A phenylalanine sat on a strand of the bacterial aspartate carbamoyltransferase regulatory chain, offering its aromatic ring to a 65-residue minibinder. The designs below varied that binder one mutation at a time. All the structures and binding effects were predicted by computation, and none was measured.

Target sequence: MNKTLSVSAIQNGTVIDHIPAGQALRILHLLRLLNKKCQVTVGFNLSSQRMKLKDLVKVENYLLTKEEADKITVFAPDATINIIKNFDVVEKIITQLPPGIEGVFSCPNQACISHVEPVESFFIIKEQSKRVHVICKYCEKIFDRNQVKVKI

Starting binder: DKATIIIEEYSEKMFEIILELVEELLKLGYEVFVVNAKTGKTIQIRSLKRKYWKKGILDLLAIPN

The two are predicted to dock like this:
Amino acid sequence: MNKTLSVSAIQNGTVIDHIPAGQALRILHLLRLLNKKCQVTVGFNLSSQRMKLKDLVKVENYLLTKEEADKITVFAPDATINIIKNFDVVEKIITQLPPGIEGVFSCPNQACISHVEPVESFFIIKEQSKRVHVICKYCEKIFDRNQVKVKI
Amino acid sequence: DKATIIIEEYSEKMFEIILELVEELLKLGYEVFVVNAKTGKTIQIRSLKRKYWKKGILDLLAIPN
């Protein structure tokens, strides 16, 4: 399937490739792209030689920072993040799983004080045996990365 | 000032995820359109329906209002 998404080159911006299929919506929310005044193209369930199926996000006129790119690794650990200037890839951002994330996730424990107290959410990020777990700072419960939701 | 969201590749497996995105875009004031891959026709929608899927590969376009 080759449609408008694959034909549109961006002049300046960011391409986030090799997102696990189904994760692009979380990336849109994490980067708050639906609330920004930049053009966004999202591909869902695309064919990929590397991972069979992938998602893709292109953002025009928005250059991802290292900090933002690192947060993406929670949901897309093997994503390829390219910075584009003048239609050329000028940088591939090398990412690292951050040790903690503030203000991004909502705690899945409905009894957690973070839902009722005026505190910023904070999750400690752990990788063990190549699996990513997140730990709520407040209730100390451990969740798989797929159990947490990005705050809207 | 303008944000345009282009959504490519739609399968029934992704319906619930894409529905969530479409509903969010509508709440944000976007006009959302489906593109019929077989006819090329573009139809403005107020809700994503599974019936749009069964006619082929579906593209979506969201334009801020």
């Amino acid at each position: 399937m080759n449609k408008t998404l694959s034909v549109s080159a961006i002049q300046n911006g960011t391409v986030i490739d090799h997102i696990p299929a189904g994760q692009a919506l979380r990336i849109l929310h994490l980067l708050r792209l639906l609330n920004k005044k930049c053009q966004v193209t999202v591909g869902f369930n695309l064919s990929s030689q590397r991972m069979k199926l992938k998602d893709l996000v292109k953002v025009e006129n928005y250059l991802l920072t290292k900090e933002e790119a690192d947060k993406i690794t929670v949901f897309a650990p093997d994503a390829t993040i390219n910075i584009i200037k003048n239609f050329d890839v000028v940088e591939k951002i090398i990412t690292q799983l951050p040790p903690g994330i503030e203000g991004v996730f909502s705690c899945p424990n409905q009894a957690c004080i973070s839902h009722v107290e005026p505190v910023e959410s904070f999750f400690i990020i752990k990788e063990q045996s190549k699996r990513v777990h997140v730990i709520c700072k407040y209730c100390e419960k451990i969740f798989d990365r797929n159990q947490v939701k990005v705050k809207i | 000032d303008k944000a345009t969201i282009i959504i490519e590749e739609y399968s029934e497996k992704m319906f619930e995820i894409i529905l969530e995105l479409v509903e969010e875009l509508l709440k944000l004031g976007y006009e959302v359109f489906v593109v019929n891959a077989k006819t090329g026709k573009t139809i403005q929608i107020r809700s994503l329906k599974r019936k749009y899927w069964k006619k082929g590969i579906l593209d979506l376009l969201a334009i801020p209002n």

That phenylalanine was the target's F44. At the start, the binder's first helix rested I18 and L21 against it, while I17 and E20 met target L25 and E24 hydrogen-bonded to target H29. Each design was built from, and compared with, the best one so far, called the parent.

The first design changed L to D at position 28, where the binder's helix had only grazed target L34 and N35. The result was a large predicted gain, and this design became the parent. D28 made no lasting target contact itself, but binder A3 gained a backbone hydrogen bond with target L34, and binder D1 settled against target K36 and K37. Binder M14 and L21 lost some packing. The benefit was probably indirect, with the small, charged aspartate perhaps letting the binder's N terminus lie closer to the target.

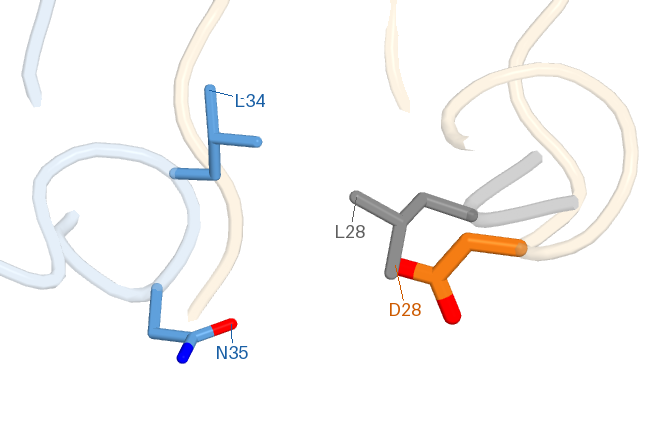
L to D at position 28, with the old side chain in gray, the new one in orange, and target L34 and N35 in blue. The close-ups each come from a single predicted structure, whose polar contacts are dashed; the text goes by what most predictions agree on, which may be fewer bonds.

Next came I to W at position 7, on the binder's first strand, where isoleucine packed against target F44. This was predicted to be very harmful. No reliable bound arrangement emerged, so there were no new contacts to inspect. Tryptophan may have been too bulky for the space beside the phenylalanine.

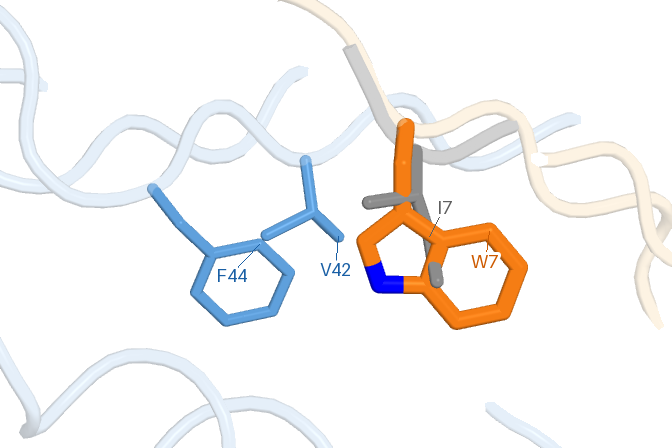
I to W at position 7, beside target V42 and F44.

On the same strand, I to Y at position 5 replaced a side chain that lay against target L34 and V40. It brought a large predicted loss. The binder adopted a different pose, in which the tyrosine had no consistent partner. A long ring with a polar tip probably fitted this hydrophobic spot less well than compact isoleucine.

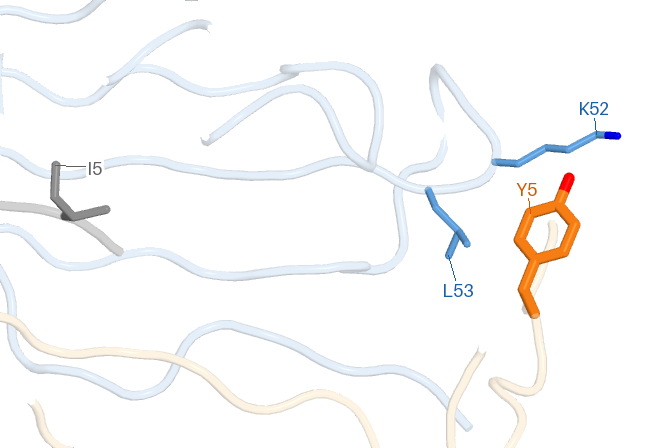
I to Y at position 5, with the parent overlaid on this design's pose and target K52 and L53 drawn.

Changing D to S at position 1 removed a negative side chain beside target K36 and K37. The mutation was predicted to be harmless, though it was not kept. Serine touched both lysines too, while binder E8 lost contact with target T41. The aspartate's charge apparently contributed little.

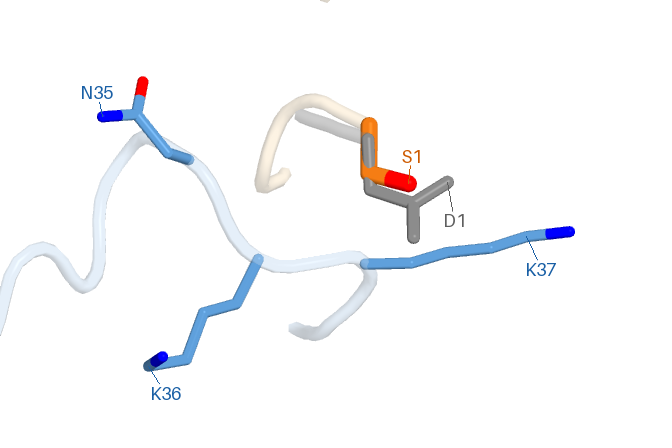
D to S at position 1, with target N35, K36 and K37.

Another design changed I to W at position 5, putting a larger hydrophobic group in place of the one touching target L34 and V40. The predicted loss was large. The pose shifted, tryptophan found no stable contact, and binder D1 and A3 lost their hold on target K36, K37 and L34. New contacts from binder L21, D28 and Y30 did not compensate. As with tyrosine, bulk was the likely problem.

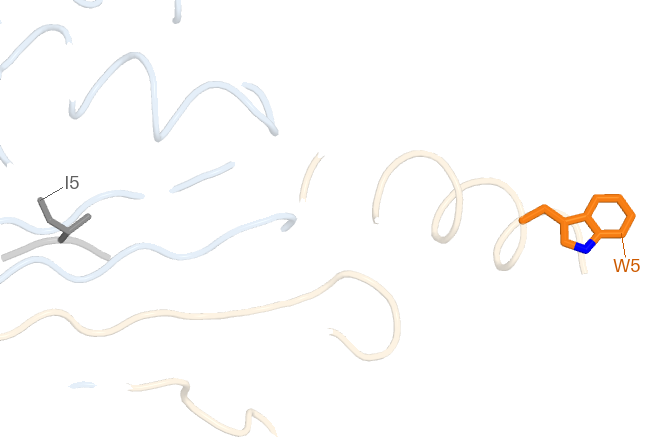
I to W at position 5, with the parent overlaid on this design's pose.

I to V at position 57 trimmed a residue on the binder's fourth strand that had no regular target contact in the parent. This was predicted to be neutral, and the parent stayed. Valine also remained off the interface, which probably explained the tolerance, although a few contacts changed elsewhere.

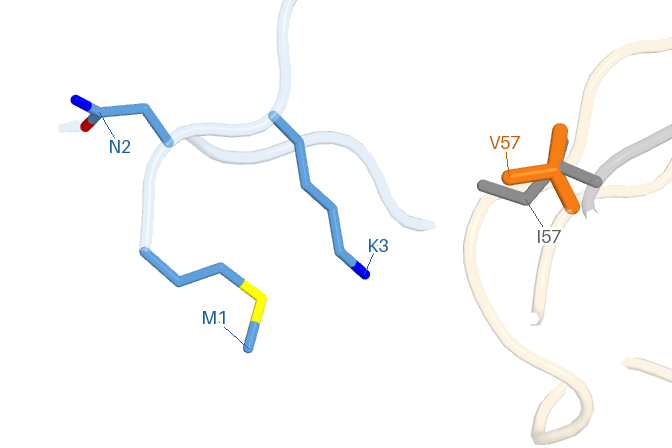
I to V at position 57, with target M1, N2 and K3.

In the helix, I to L at position 18 moved a branch point in a side chain that leaned on target F44. It was predicted to be strongly harmful. Leucine still touched F44 and no other contact changed, so the contacts did not explain the loss.

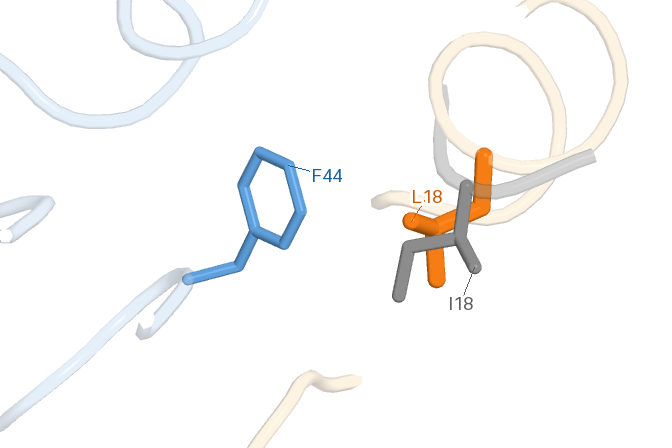
I to L at position 18, next to target F44.

E to W at position 24 replaced the helix glutamate that touched and hydrogen-bonded to target H29. The outcome was a predicted loss. Tryptophan spread across target L25, H29, L34 and I152 without the hydrogen bond. Binder Y10 and L21 gained contacts, but D1, T4 and E8 lost theirs with target K36, Q39 and T41, respectively. Making room for the ring may have unsettled the binder's first strand.

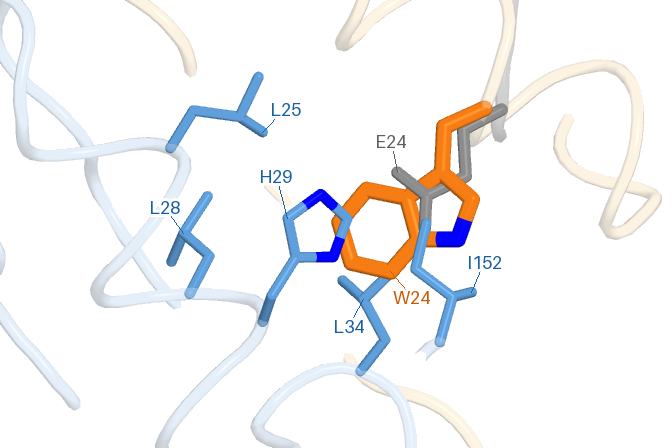
E to W at position 24, among target L25, L28, H29, L34 and I152.

With I to K at position 7, a flexible, charged side chain replaced the isoleucine resting on target F44. This was predicted to be harmful. The binder docked differently, and lysine made no sustained contact with the target. The cost of burying a charge in a hydrophobic patch was a plausible cause.

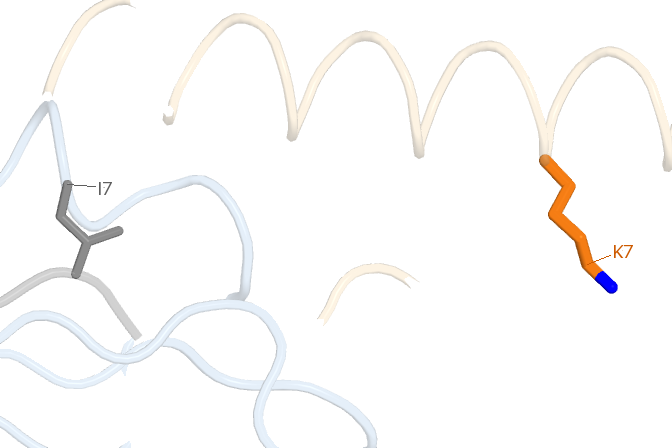
I to K at position 7, with the parent overlaid on this design's pose.

Further along the strand, E to V at position 9 replaced a glutamate that touched target L5 and L46. It was predicted to be helpful, and the design became the new parent, carrying both D28 and V9. Valine packed against target F44. Binder Y10 gained a backbone hydrogen bond with F44 and contact with target L46, and binder S11 met target N45, while T4, I5 and E8 gave up some packing. Valine is hydrophobic and favors strands, so it probably both suited the ring and helped extend the backbone pairing.

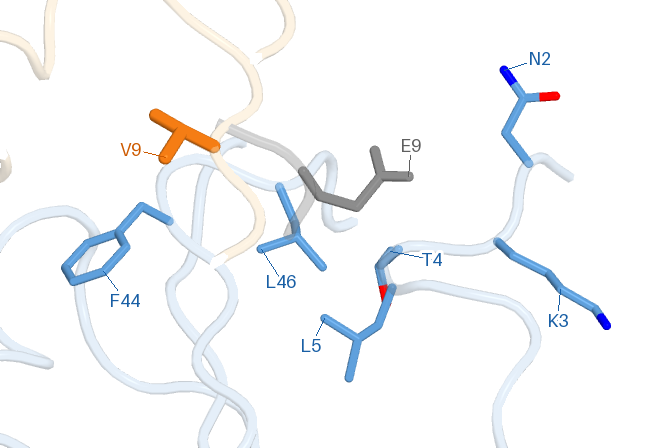
E to V at position 9, with target residues including L5, F44 and L46.

N to D at position 36 added a charge on the binder's second strand, where asparagine had no persistent target contact. The prediction was essentially unchanged, and the mutation was left behind. Aspartate also found no partner, presumably lying too far from the target to matter.

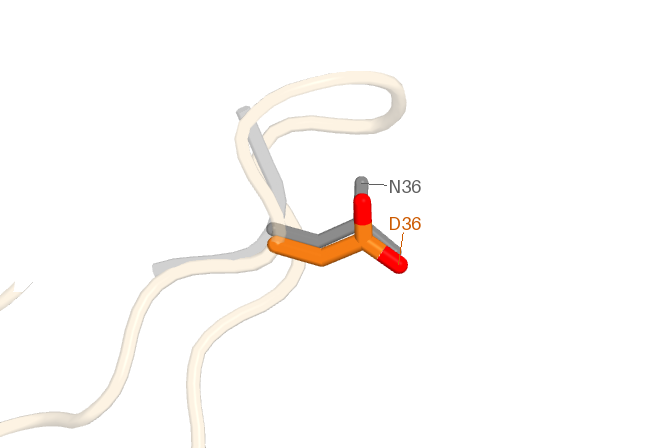
N to D at position 36 of the binder.

At the N terminus, D to P at position 1 altered the residue lying against target K36 and K37. This was predicted to be harmless but was not adopted. Proline kept only the K37 contact, again suggesting that little depended on this side chain.

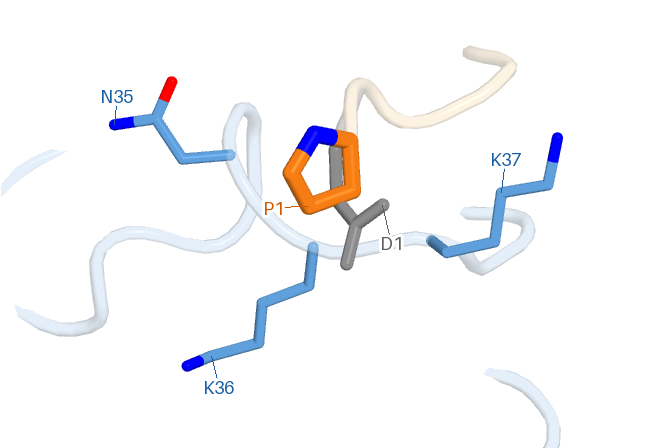
D to P at position 1, near target N35, K36 and K37.

E to V at position 20 put a hydrophobic residue where the helix glutamate met target L25. There was neither a predicted gain nor a loss, so the parent stood. Valine touched the same leucine, perhaps supplying what glutamate's nonpolar stem already had.

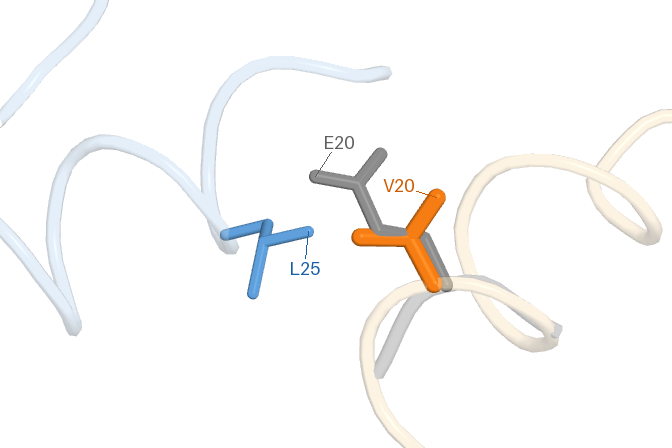
E to V at position 20, beside target L25.

E to R at position 24 reversed the charge of the residue hydrogen-bonded to target H29. It was predicted to be neutral and was not retained. Arginine left the histidine and lay against target I152, which suggested that the hydrogen bond was dispensable.

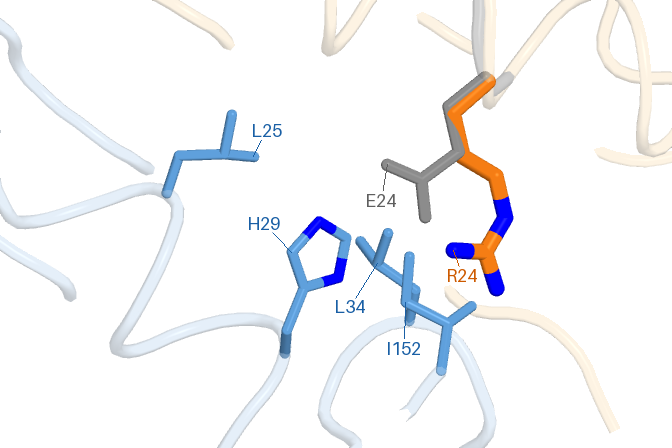
E to R at position 24, with target L25, H29, L34 and I152.

I to Q at position 18 introduced a polar group where isoleucine touched target F44. The design was predicted to bind about as well as the parent, which stayed in place. Glutamine still reached F44, and binder S11 and K13 formed hydrogen bonds to target N45. Those may have offset packing lost by binder S11, M14 and I17.

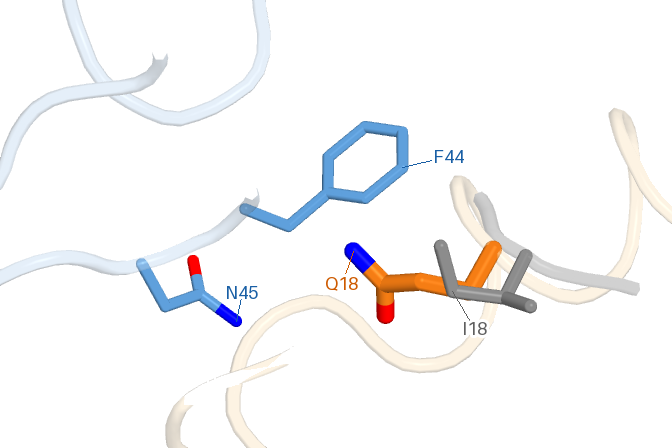
I to Q at position 18, with target F44 and N45.

I to P at position 18 exchanged the same neighbor of target F44 for a residue with a constrained backbone. This was predicted to be harmless, without displacing the parent. Proline kept the contact, binder I5 regained target V40, and the backbones of binder S11 and K13 bonded to target N45 as some nearby packing disappeared. Proline usually strains a helix, but local adjustments may have absorbed the cost.

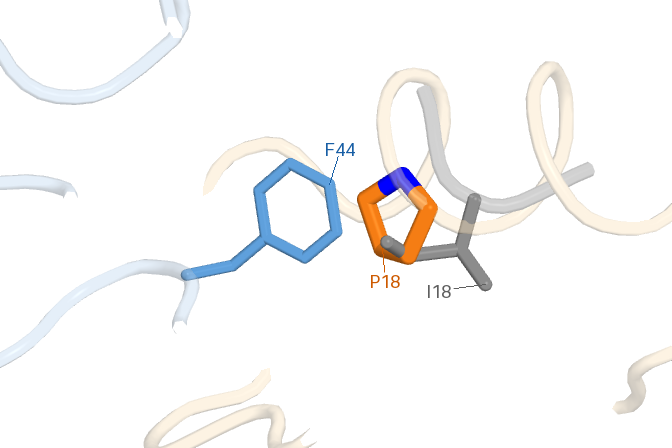
I to P at position 18, beside target F44.

E to L at position 24 swapped the hydrogen-bond partner of target H29 for a nonpolar side chain. Predicted binding held level, and the parent was kept. Like arginine, leucine touched target I152 instead, further evidence that this position did not need the histidine.

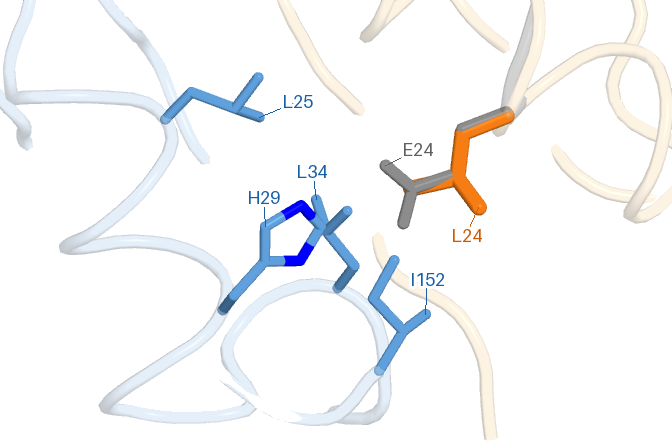
E to L at position 24, with target L25, H29, L34 and I152.

E to D at position 8 shortened a strand residue that touched target S6, hydrogen-bonded to its backbone, and paired its own backbone with target V42 and F44. The mutation was predicted to be neutral and was not carried forward. Aspartate lost S6 but preserved the backbone pairing, which was probably the more important interaction.

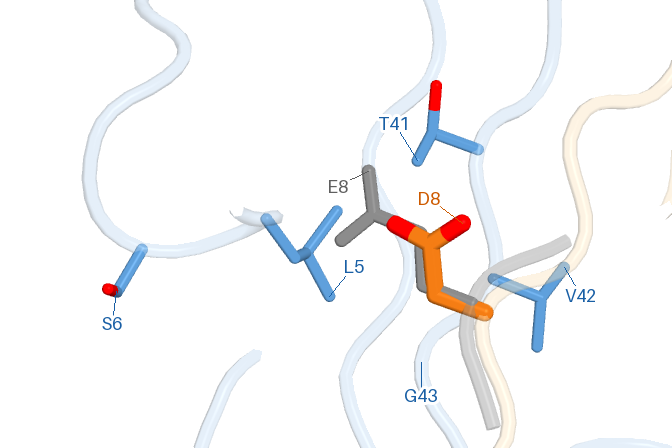
E to D at position 8, with target L5, S6, T41, V42 and G43.

I to R at position 18 placed a long, positive side chain where isoleucine met target F44. This gave a predicted loss. Arginine touched F44, hydrogen-bonded to target N45 and formed a salt bridge with target D55. The surrounding contacts changed just as they had with glutamine, so they alone could not explain the outcome. Confining the charged group near the ring may have cost more than its new bonds returned.

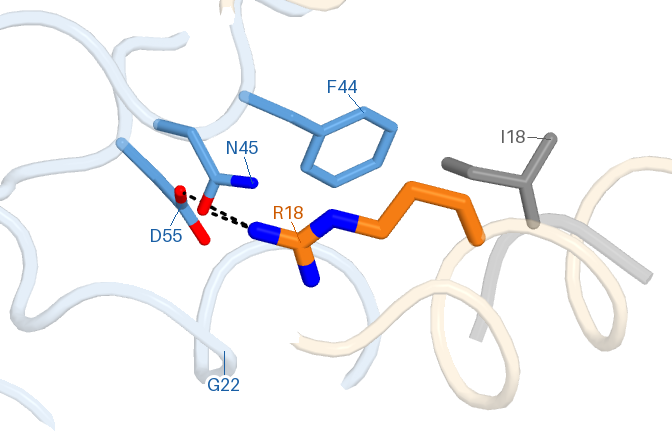
I to R at position 18, with target G22, F44, N45 and D55.

The best design overall combined L to D at position 28 with E to V at position 9. It showed a large predicted gain over the start, and its interface was modelled with confidence.

Final binder: DKATIIIEVYSEKMFEIILELVEELLKDGYEVFVVNAKTGKTIQIRSLKRKYWKKGILDLLAIPN

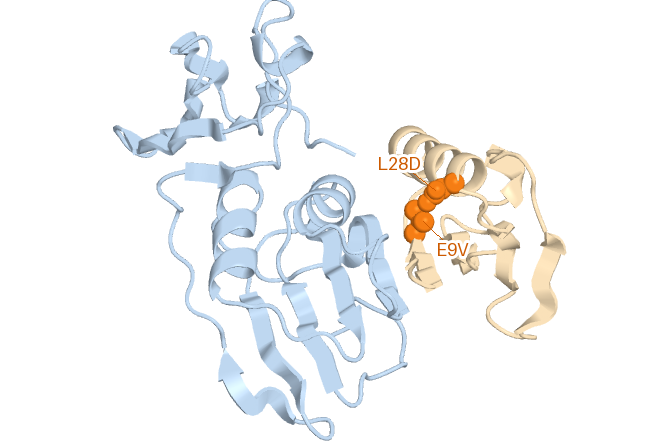
The final complex, with the target in pale blue, the binder in pale orange, and the mutated side chains D28 and V9 as orange spheres.

Against this target, the predictions favored a binder that paired its backbone, from A3 to Y10, with the target stretch from L34 to F44. They also favored compact hydrophobic side chains along that strand: isoleucine at position 5 against target L34, and isoleucine at 7 and valine at 9 against target F44. The binder's helix added I17, I18 and L21 around the same ring, with I17, E20 and L21 covering target L25. At position 28, aspartate was preferred to leucine even without a direct contact.

Binder positions 1, 8, 20, 36 and 57 tolerated the mutations tried, and position 24 accepted glutamate, arginine or leucine. Position 18 followed no simple rule, accepting glutamine and proline but disfavoring arginine and, in an earlier parent, leucine. The other choices to avoid were large aromatics at 5 and 7, lysine at 7 and tryptophan at 24. Extra side-chain contacts alone did not ensure a predicted gain, whereas both helpful mutations came with new backbone hydrogen bonds between binder and target.